Researcher: The residue that stands out in this site is a valine on a target helix, touched by three binder side chains. The target is a DUF2382 domain-containing protein from Halobacteriales, possibly just one domain, and the binder is a 94-residue minibinder.

Target: MSVESSDPTEISTVVVTAEDLTSALETNRTSGQHAVLRITPPFSGRMRARLHVELDEEYEQEPEPIHVEPRTLVADSLPPYPRPAETEDELRADPDREYTVERHHEYHASVVERWRQRVPDAVKSTATIETAAGPTDIEVSVLGRNTS

Starting binder: MSSLEKIKAYAKALKERGYPPPFEELIKEVIRLLNELEEADEDDPAIIEQLFELAEVFEFFEEFAEDYEEGFDTFFFFKDKLEALIKRRLEAAQ

Backbone model:
């Protein structure tokens, strides 16, 4: 049995699913909620971070869970979740097509799907997470990548 | 019955019966209404009133987005589009 600790600096690898990461990024852009990737103690070298939507009043425990902002796990080059205004501008710029709300809705859905496909490929290999013991450098491991 | 009247009837049925309308039918009426409002005179104050009425109904339906496959994406798209139309029309009315 390995020694388990309440010391978050023992964490060296954080494991996240592509699905949870994508959902957290989307939730933070499309709702008034705040989604994070949560790591719960006891801590060890390899830890799973799971999607968690923060509540206004959170139960606190010792040692405290770590809440990771999803943007810290992806490259800055990944754009935020697409805005309808951006995809509207793209459609209106096409002189060969008349704009309709139906065409816009269909096009926007395709842009969102392409964005979702990019998320796993934008995950950093390393990141710094904030802990009660201060910043900690970790490796990021992504599960459930669609590589086909 | 106009698209706005149909959408409001769906909201009334949901409040009274506790289940959402068929999603595709709701969205078809929303699309139809938004296309009409896109093409209406920019200065017509009745259009602004219709946009506000639609916004109120849409906030109600948004609470049920989880009940529909792809509901969050769809309602976010239409909510953002509706807010942009309202802003554009209010600016044109100045």
């Amino acid at each position: 049995m390995s020694v388990e600790s309440s010391d978050p600096t023992e964490i060296s690898t954080v494991v996240v699913t592509a699905e949870d990461l994508t959902s957290a990024l989307e939730t933070n852009r499309t709702s008034g909620q705040h989604a994070v990737l949560r790591i719960t103690p006891p801590f060890s070298g390899r830890m799973r971070a799971r999607l968690h939507v923060e509540l206004d009043e959170e139960y606190e425990q010792e040692p405290e869970p770590i809440h990771v902002e999803p943007r810290t796990l992806v490259a800055d080059s990944l754009p935020p979740y697409p805005r309808p205004a951006e995809t509207e501008d793209e459609l209106r710029a096409d002189p060969d097509r008349e704009y309709t709300v139906e065409r816009h809705h269909e096009y926007h859905a395709s842009v969102v799907e392409r964005w979702r496909q990019r998320v796993p490929d934008a995950v950093k290999s390393t990141a710094t997470i904030e802990t009660a013991a201060g910043p900690t450098d970790i490796e990021v491991s992504v599960l459930g990548r669609n590589t086909s | 019955m106009s698209s706005l009247e149909k959408i409001k009837a769906y909201a009334k049925a949901l409040k009274e019966r506790g289940y959402p309308p068929p999603f595709e039918e709701l969205i078809k009426e929303v699309i139809r209404l938004l296309n009409e409002l896109e093409e209406a005179d920019e200065d017509d104050p009745a259009i602004i009133e219709q946009l506000f009425e639609l916004a109120e109904v849409f906030e109600f339906f948004e609470e049920f987005a989880e009940d529909y496959e792809e509901g969050f994406d769809t309602f976010f798209f239409f909510k953002d589009k509706l807010e942009a139309l309202i802003k554009r029309r209010l600016e044109a009315a100045q």

Modeller: That is the target's Val101. The structures and binding outcomes here are all computed, not measured. Mutated residues are always the binder's, and the partners they touch are the target's.

Researcher: The first candidate has Asn35 to Leu and Phe78 to Trp. Asn35 touches Val101 and hydrogen-bonds to its backbone; Phe78 rests on His105. Is the target held more firmly?

Modeller: No, far less firmly in the prediction, with no reliable pose. Leucine's side chain cannot hydrogen-bond and tryptophan needs more room; either could be responsible.

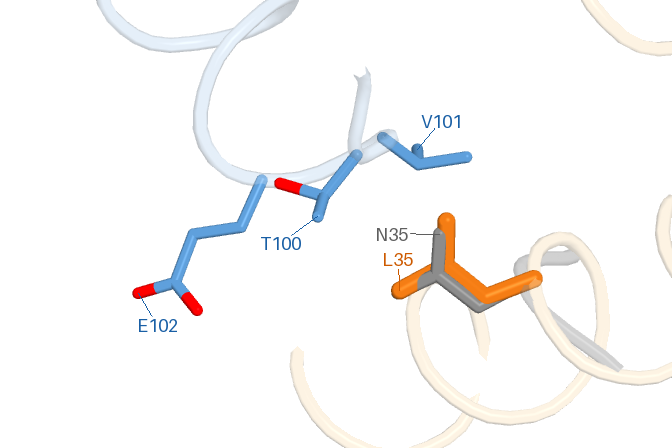
Asn35 to Leu near target Val101, overlaid on the earlier pose, with the old side chain gray, the new orange and target residues blue. Dashes in these pictures mark polar contacts in a single prediction; the text counts only contacts that most of the models share.

Researcher: Take Phe76 to Asp with Asp80 to Ser, on helix 4. Both touch Pro84, and Phe76 also meets Thr30 and Tyr81. The predicted consequence?

Modeller: Improvement, so both carry forward. Asp76 keeps Thr30 and forms a salt bridge with Arg83, while Ser80 stays on Pro84. Smaller side chains may fit better here.

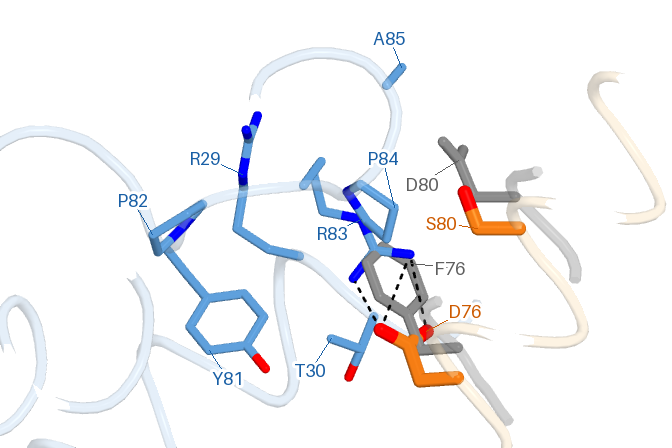
Phe76 to Asp and Asp80 to Ser beside target Thr30, Arg83 and Pro84.

Researcher: Now Asp73 to Gln and Ala84 to Arg. Asp73 pairs with Arg116 but lies near the like-charged Glu26; Ala84 has no steady partner. Is this predicted to beat the best design so far?

Modeller: Yes, an improvement, and both are kept. Gln73 lies against Val112. Arg84 bridges to Glu88 and Asp89 and hydrogen-bonds to Ala85's backbone. Binder Glu70 takes over Arg116, though Asp76 loses Arg83. A positive charge plausibly suits that acidic patch, but the mutations share the credit.

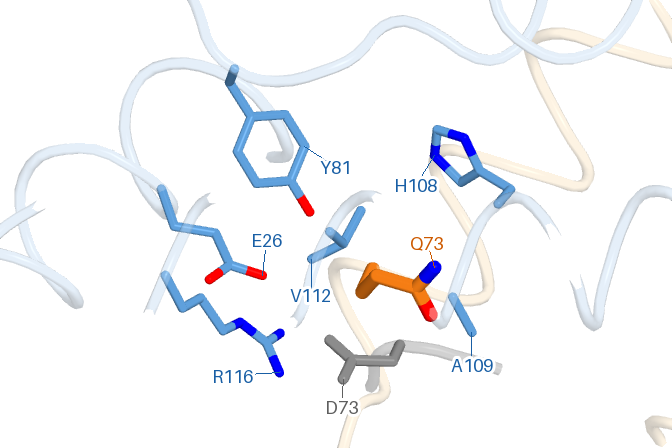
Asp73 to Gln near target Glu26, Val112 and Arg116.

Researcher: Val30 to Ala comes with Glu70 to Asn. Val30 has no regular contact; Glu70, in a loop, pairs with Arg116 near Glu26. Weaker or stronger?

Modeller: Probably neither; the prediction is roughly equal, so neither is kept. Ala30 stays uninvolved and Asn70 hydrogen-bonds to Arg116. Losing an attraction and a repulsion together may balance out.

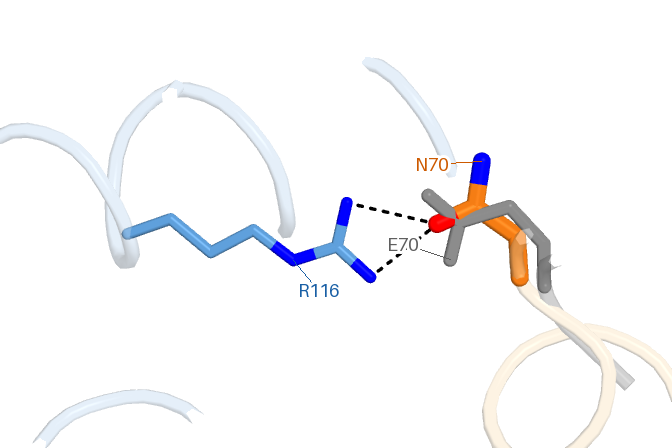
Glu70 to Asn beside target Arg116.

Researcher: Is the interaction likely to be reinforced by Asn35 to His and Phe72 to Trp? Asn35 bonds to Val101's backbone, and Phe72 touches Ser31.

Modeller: No, likely left as is, and we keep neither. His35 lies against Thr100 and Val101, and Trp72 adds Thr30. The backbone hydrogen bond seems dispensable, at least in this pairing.

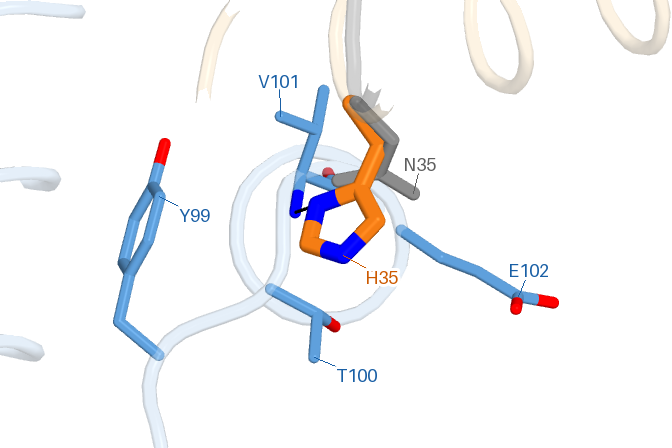
Asn35 to His beside target Thr100 and Val101.

Researcher: Consider Asn35 to Ile, again at Val101, with Lys81 to Glu. Lys81 pairs with Glu88 and hydrogen-bonds to Tyr99, close to Arg92. Is the hold firmer?

Modeller: No, it is predicted to be much looser, and no dependable pose emerges. Glu81 would face the negative Glu88, a plausible cause, although isoleucine also removes the polarity that asparagine and histidine share.

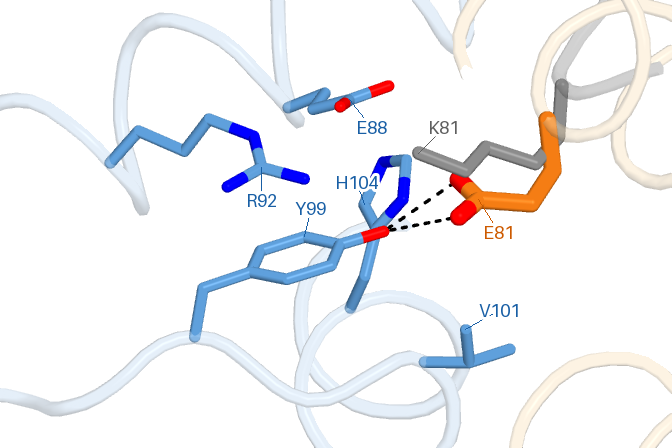
Lys81 to Glu near target Glu88, Arg92 and Tyr99.

Researcher: Next, Glu38 to Tyr and Arg84 to Phe. Glu38 pairs with Arg92 and touches Tyr99, near Glu88; Arg84 bridges Glu88 and Asp89. What is the predicted effect, briefly?

Modeller: A steep decline. The model cannot place the binder with confidence. Neither ring can form salt bridges, which may explain it.

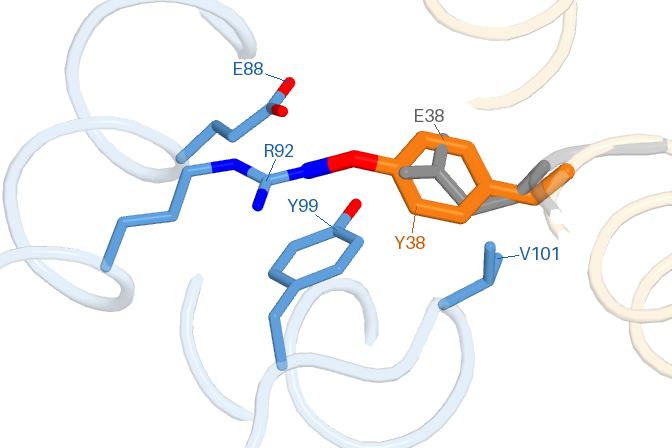
Glu38 to Tyr near target Glu88, Arg92 and Tyr99.

Researcher: Does Glu38 to Trp with Ser80 to Val improve on the best design so far? The old residues meet Arg92 and Pro84, respectively.

Modeller: No, a large predicted step backward, again without a trustworthy pose. Losing the Arg92 pairing is a recurring suspect, though branched valine may also fit the helix poorly.

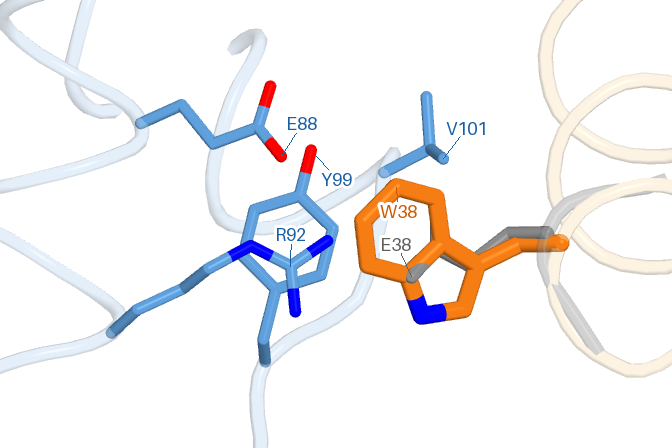
Glu38 to Trp near target Arg92 and Tyr99, overlaid on the earlier pose.

Researcher: Ile31 to Asp accompanies Phe72 to Trp. Ile31 touches Val101, Glu102 and His105; Phe72 touches the target's Ser31. Stronger or weaker?

Modeller: About equal in the prediction, so nothing changes. Asp31 gives up Val101 but hydrogen-bonds to His105, perhaps in compensation. Trp72 again adds Thr30.

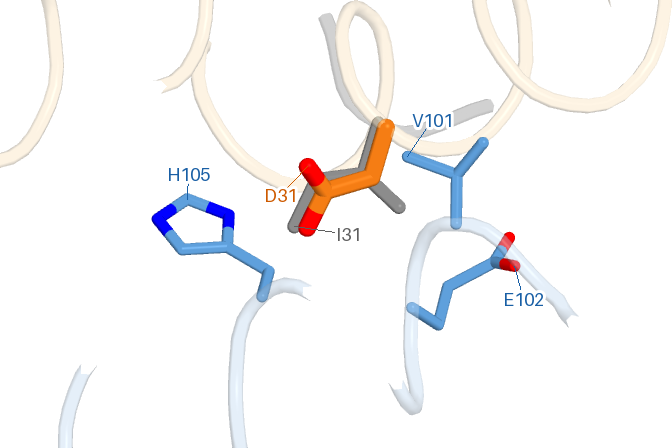
Ile31 to Asp beside target Val101, Glu102 and His105.

Researcher: Do Glu62 to Ala and Asp76 to Thr reinforce the interaction? Glu62, on helix 3, only grazes Thr30, while Asp76 rests against it.

Modeller: No, they likely undermine it severely. Thr76 keeps Thr30 and Ala62 has no steady partner, while the binder's Glu70 loses Arg116 and its Phe72 loses Ser31. That edge seems to loosen, but the contacts don't show why.

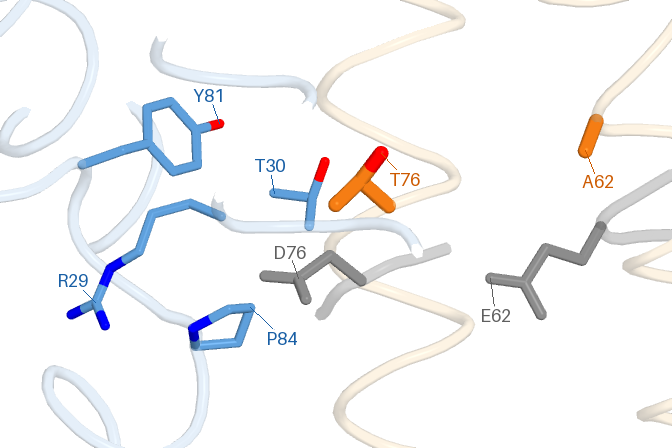
Asp76 to Thr and Glu62 to Ala near target Arg29 and Thr30.

Researcher: What about Leu34 to Phe and Glu62 to Lys? Leu34 sits on Val101, and Glu62 brushes Thr30. A firmer grip?

Modeller: No, a weaker one is predicted. Phe34 keeps Val101 and Lys62 reaches Ser31, but binder Phe77 loses Val101 and Ile31 loses His105. The ring may push its neighbours aside, or removing Glu62's negative charge may matter.

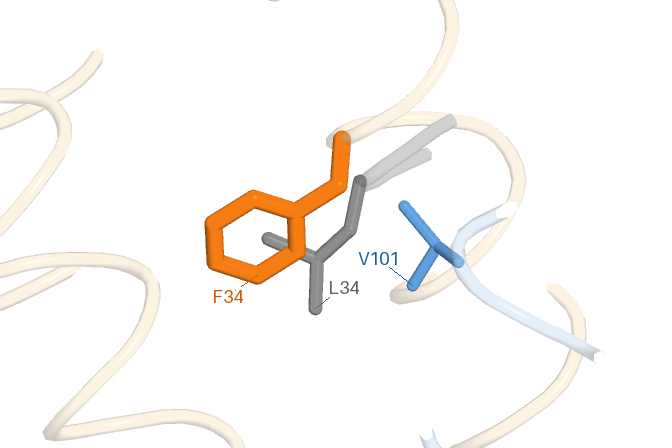
Leu34 to Phe beside target Val101.

Researcher: Arg84 to Tyr is paired with Arg88 to Asp. Arg84 bridges the target's Glu88 and Asp89; Arg88 lies near the like-charged Arg92. A verdict on the prediction?

Modeller: Decline. Tyr84 just skims Glu88, and Asp88 finds no steady partner. The lost salt bridges probably outweigh any relief from repulsion.

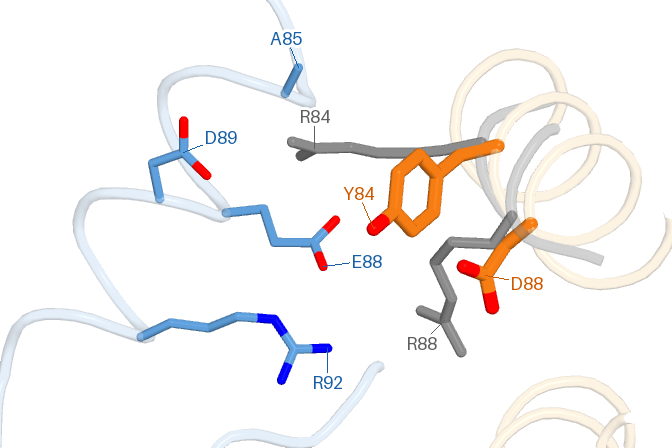
Arg84 to Tyr and Arg88 to Asp near target Glu88, Asp89 and Arg92.

Researcher: Is Glu66 to Ser with Lys81 to Arg an improvement? Glu66 hardly reaches Gln33, and Lys81 engages Glu88 and Tyr99.

Modeller: No, a major setback is predicted. Ser66 has no regular contact. Arg81 retains the salt bridge and hydrogen bond, but it and binder Glu38 stop packing against Tyr99, and Arg84 loses its bond to Ala85. Arginine's larger tip may disturb this cluster, though Ser66 could contribute.

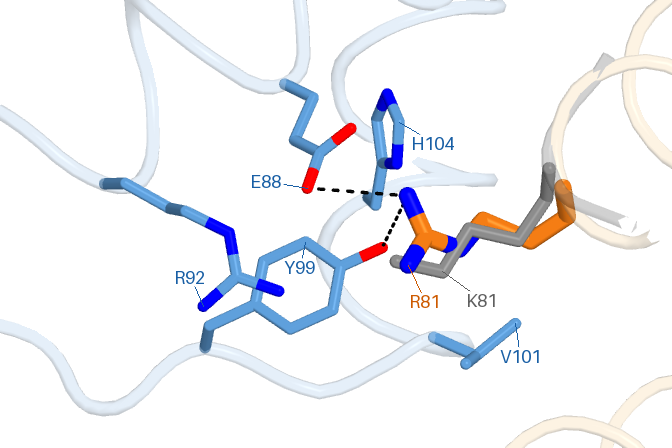
Lys81 to Arg near target Glu88, Arg92 and Tyr99.

Researcher: Then Glu38 to Arg and Phe77 to Leu. Glu38 pairs with Arg92; Phe77 nestles among Pro84, Val101, His104, His105 and His108. Weaker or stronger?

Modeller: Much weaker, most likely, and the pose changes. Arg38 moves to Arg50 and Leu51, while Leu77 only brushes Thr30 and Ser31. Repulsion from Arg92 or an underfilled pocket could each dislodge the binder.

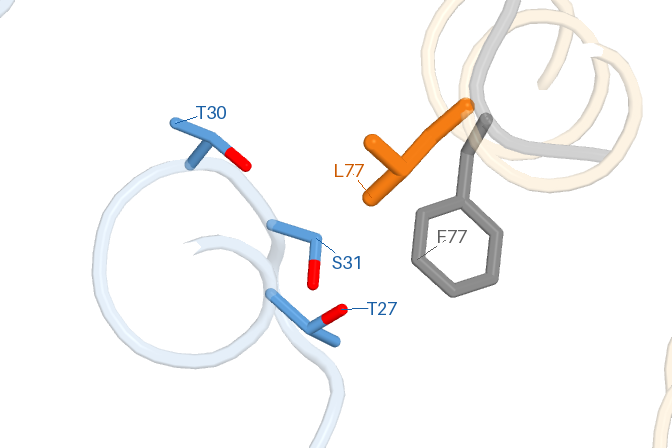
Phe77 to Leu near target Thr27, Thr30 and Ser31, with the old binder overlaid on the new pose.

Researcher: Do Gln73 to Leu and Phe77 to Arg reinforce the interaction? Gln73 touches Val112, and Phe77 occupies that histidine-lined pocket.

Modeller: No, the prediction has it badly undermined, with no credible pose. Burying a charge in place of the ring is the likelier cause, though Leu73 isn't assessed alone.

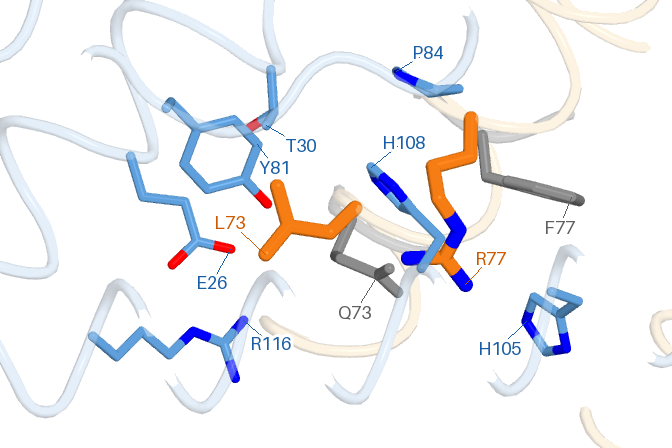
Phe77 to Arg and Gln73 to Leu near target Pro84, His105 and His108, overlaid on the earlier pose.

Researcher: Which design comes out best overall?

Modeller: The one with Phe76 to Asp, Asp80 to Ser, Asp73 to Gln and Ala84 to Arg. It has a confidently modelled interface and is predicted to bind far better than the start.

Final binder: MSSLEKIKAYAKALKERGYPPPFEELIKEVIRLLNELEEADEDDPAIIEQLFELAEVFEFFEEFAEDYEEGFQTFDFFKSKLERLIKRRLEAAQ

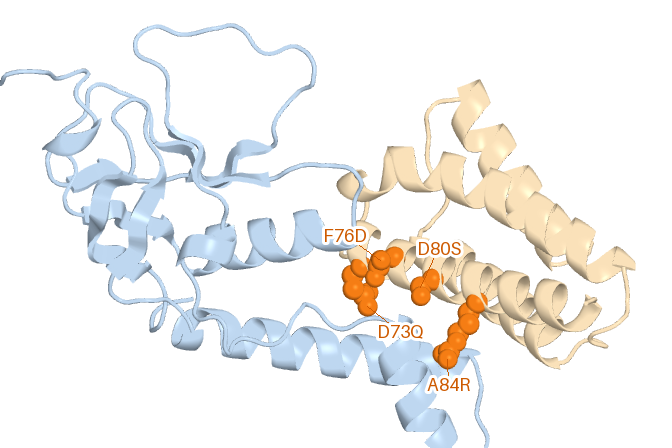
The final complex, target pale blue and binder pale orange, with side chains changed from the start as orange spheres.

Researcher: What does this target want from a binder?

Modeller: Mutations come in pairs, so each preference is an inference. The predictions favor aromatic Phe77 in the pocket by the target's histidines, with Leu34 and a polar residue at binder position 35 against Val101. They favor matched charges alongside: binder Glu38 for Arg92, Lys81 for Glu88, and Arg84 for Glu88 and Asp89. Nearby, they favor neutral Gln73 and compact Asp76 and Ser80. Binder positions 31, 70 and 72 appear more tolerant.

They disfavor replacing Phe77, reversing the charge at binder positions 38 or 81, and putting rings at 38 or 84. Even mild-looking changes, such as Lys81 to Arg or removing the binder's peripheral Glu62 or Glu66, appear only in candidates predicted to bind worse.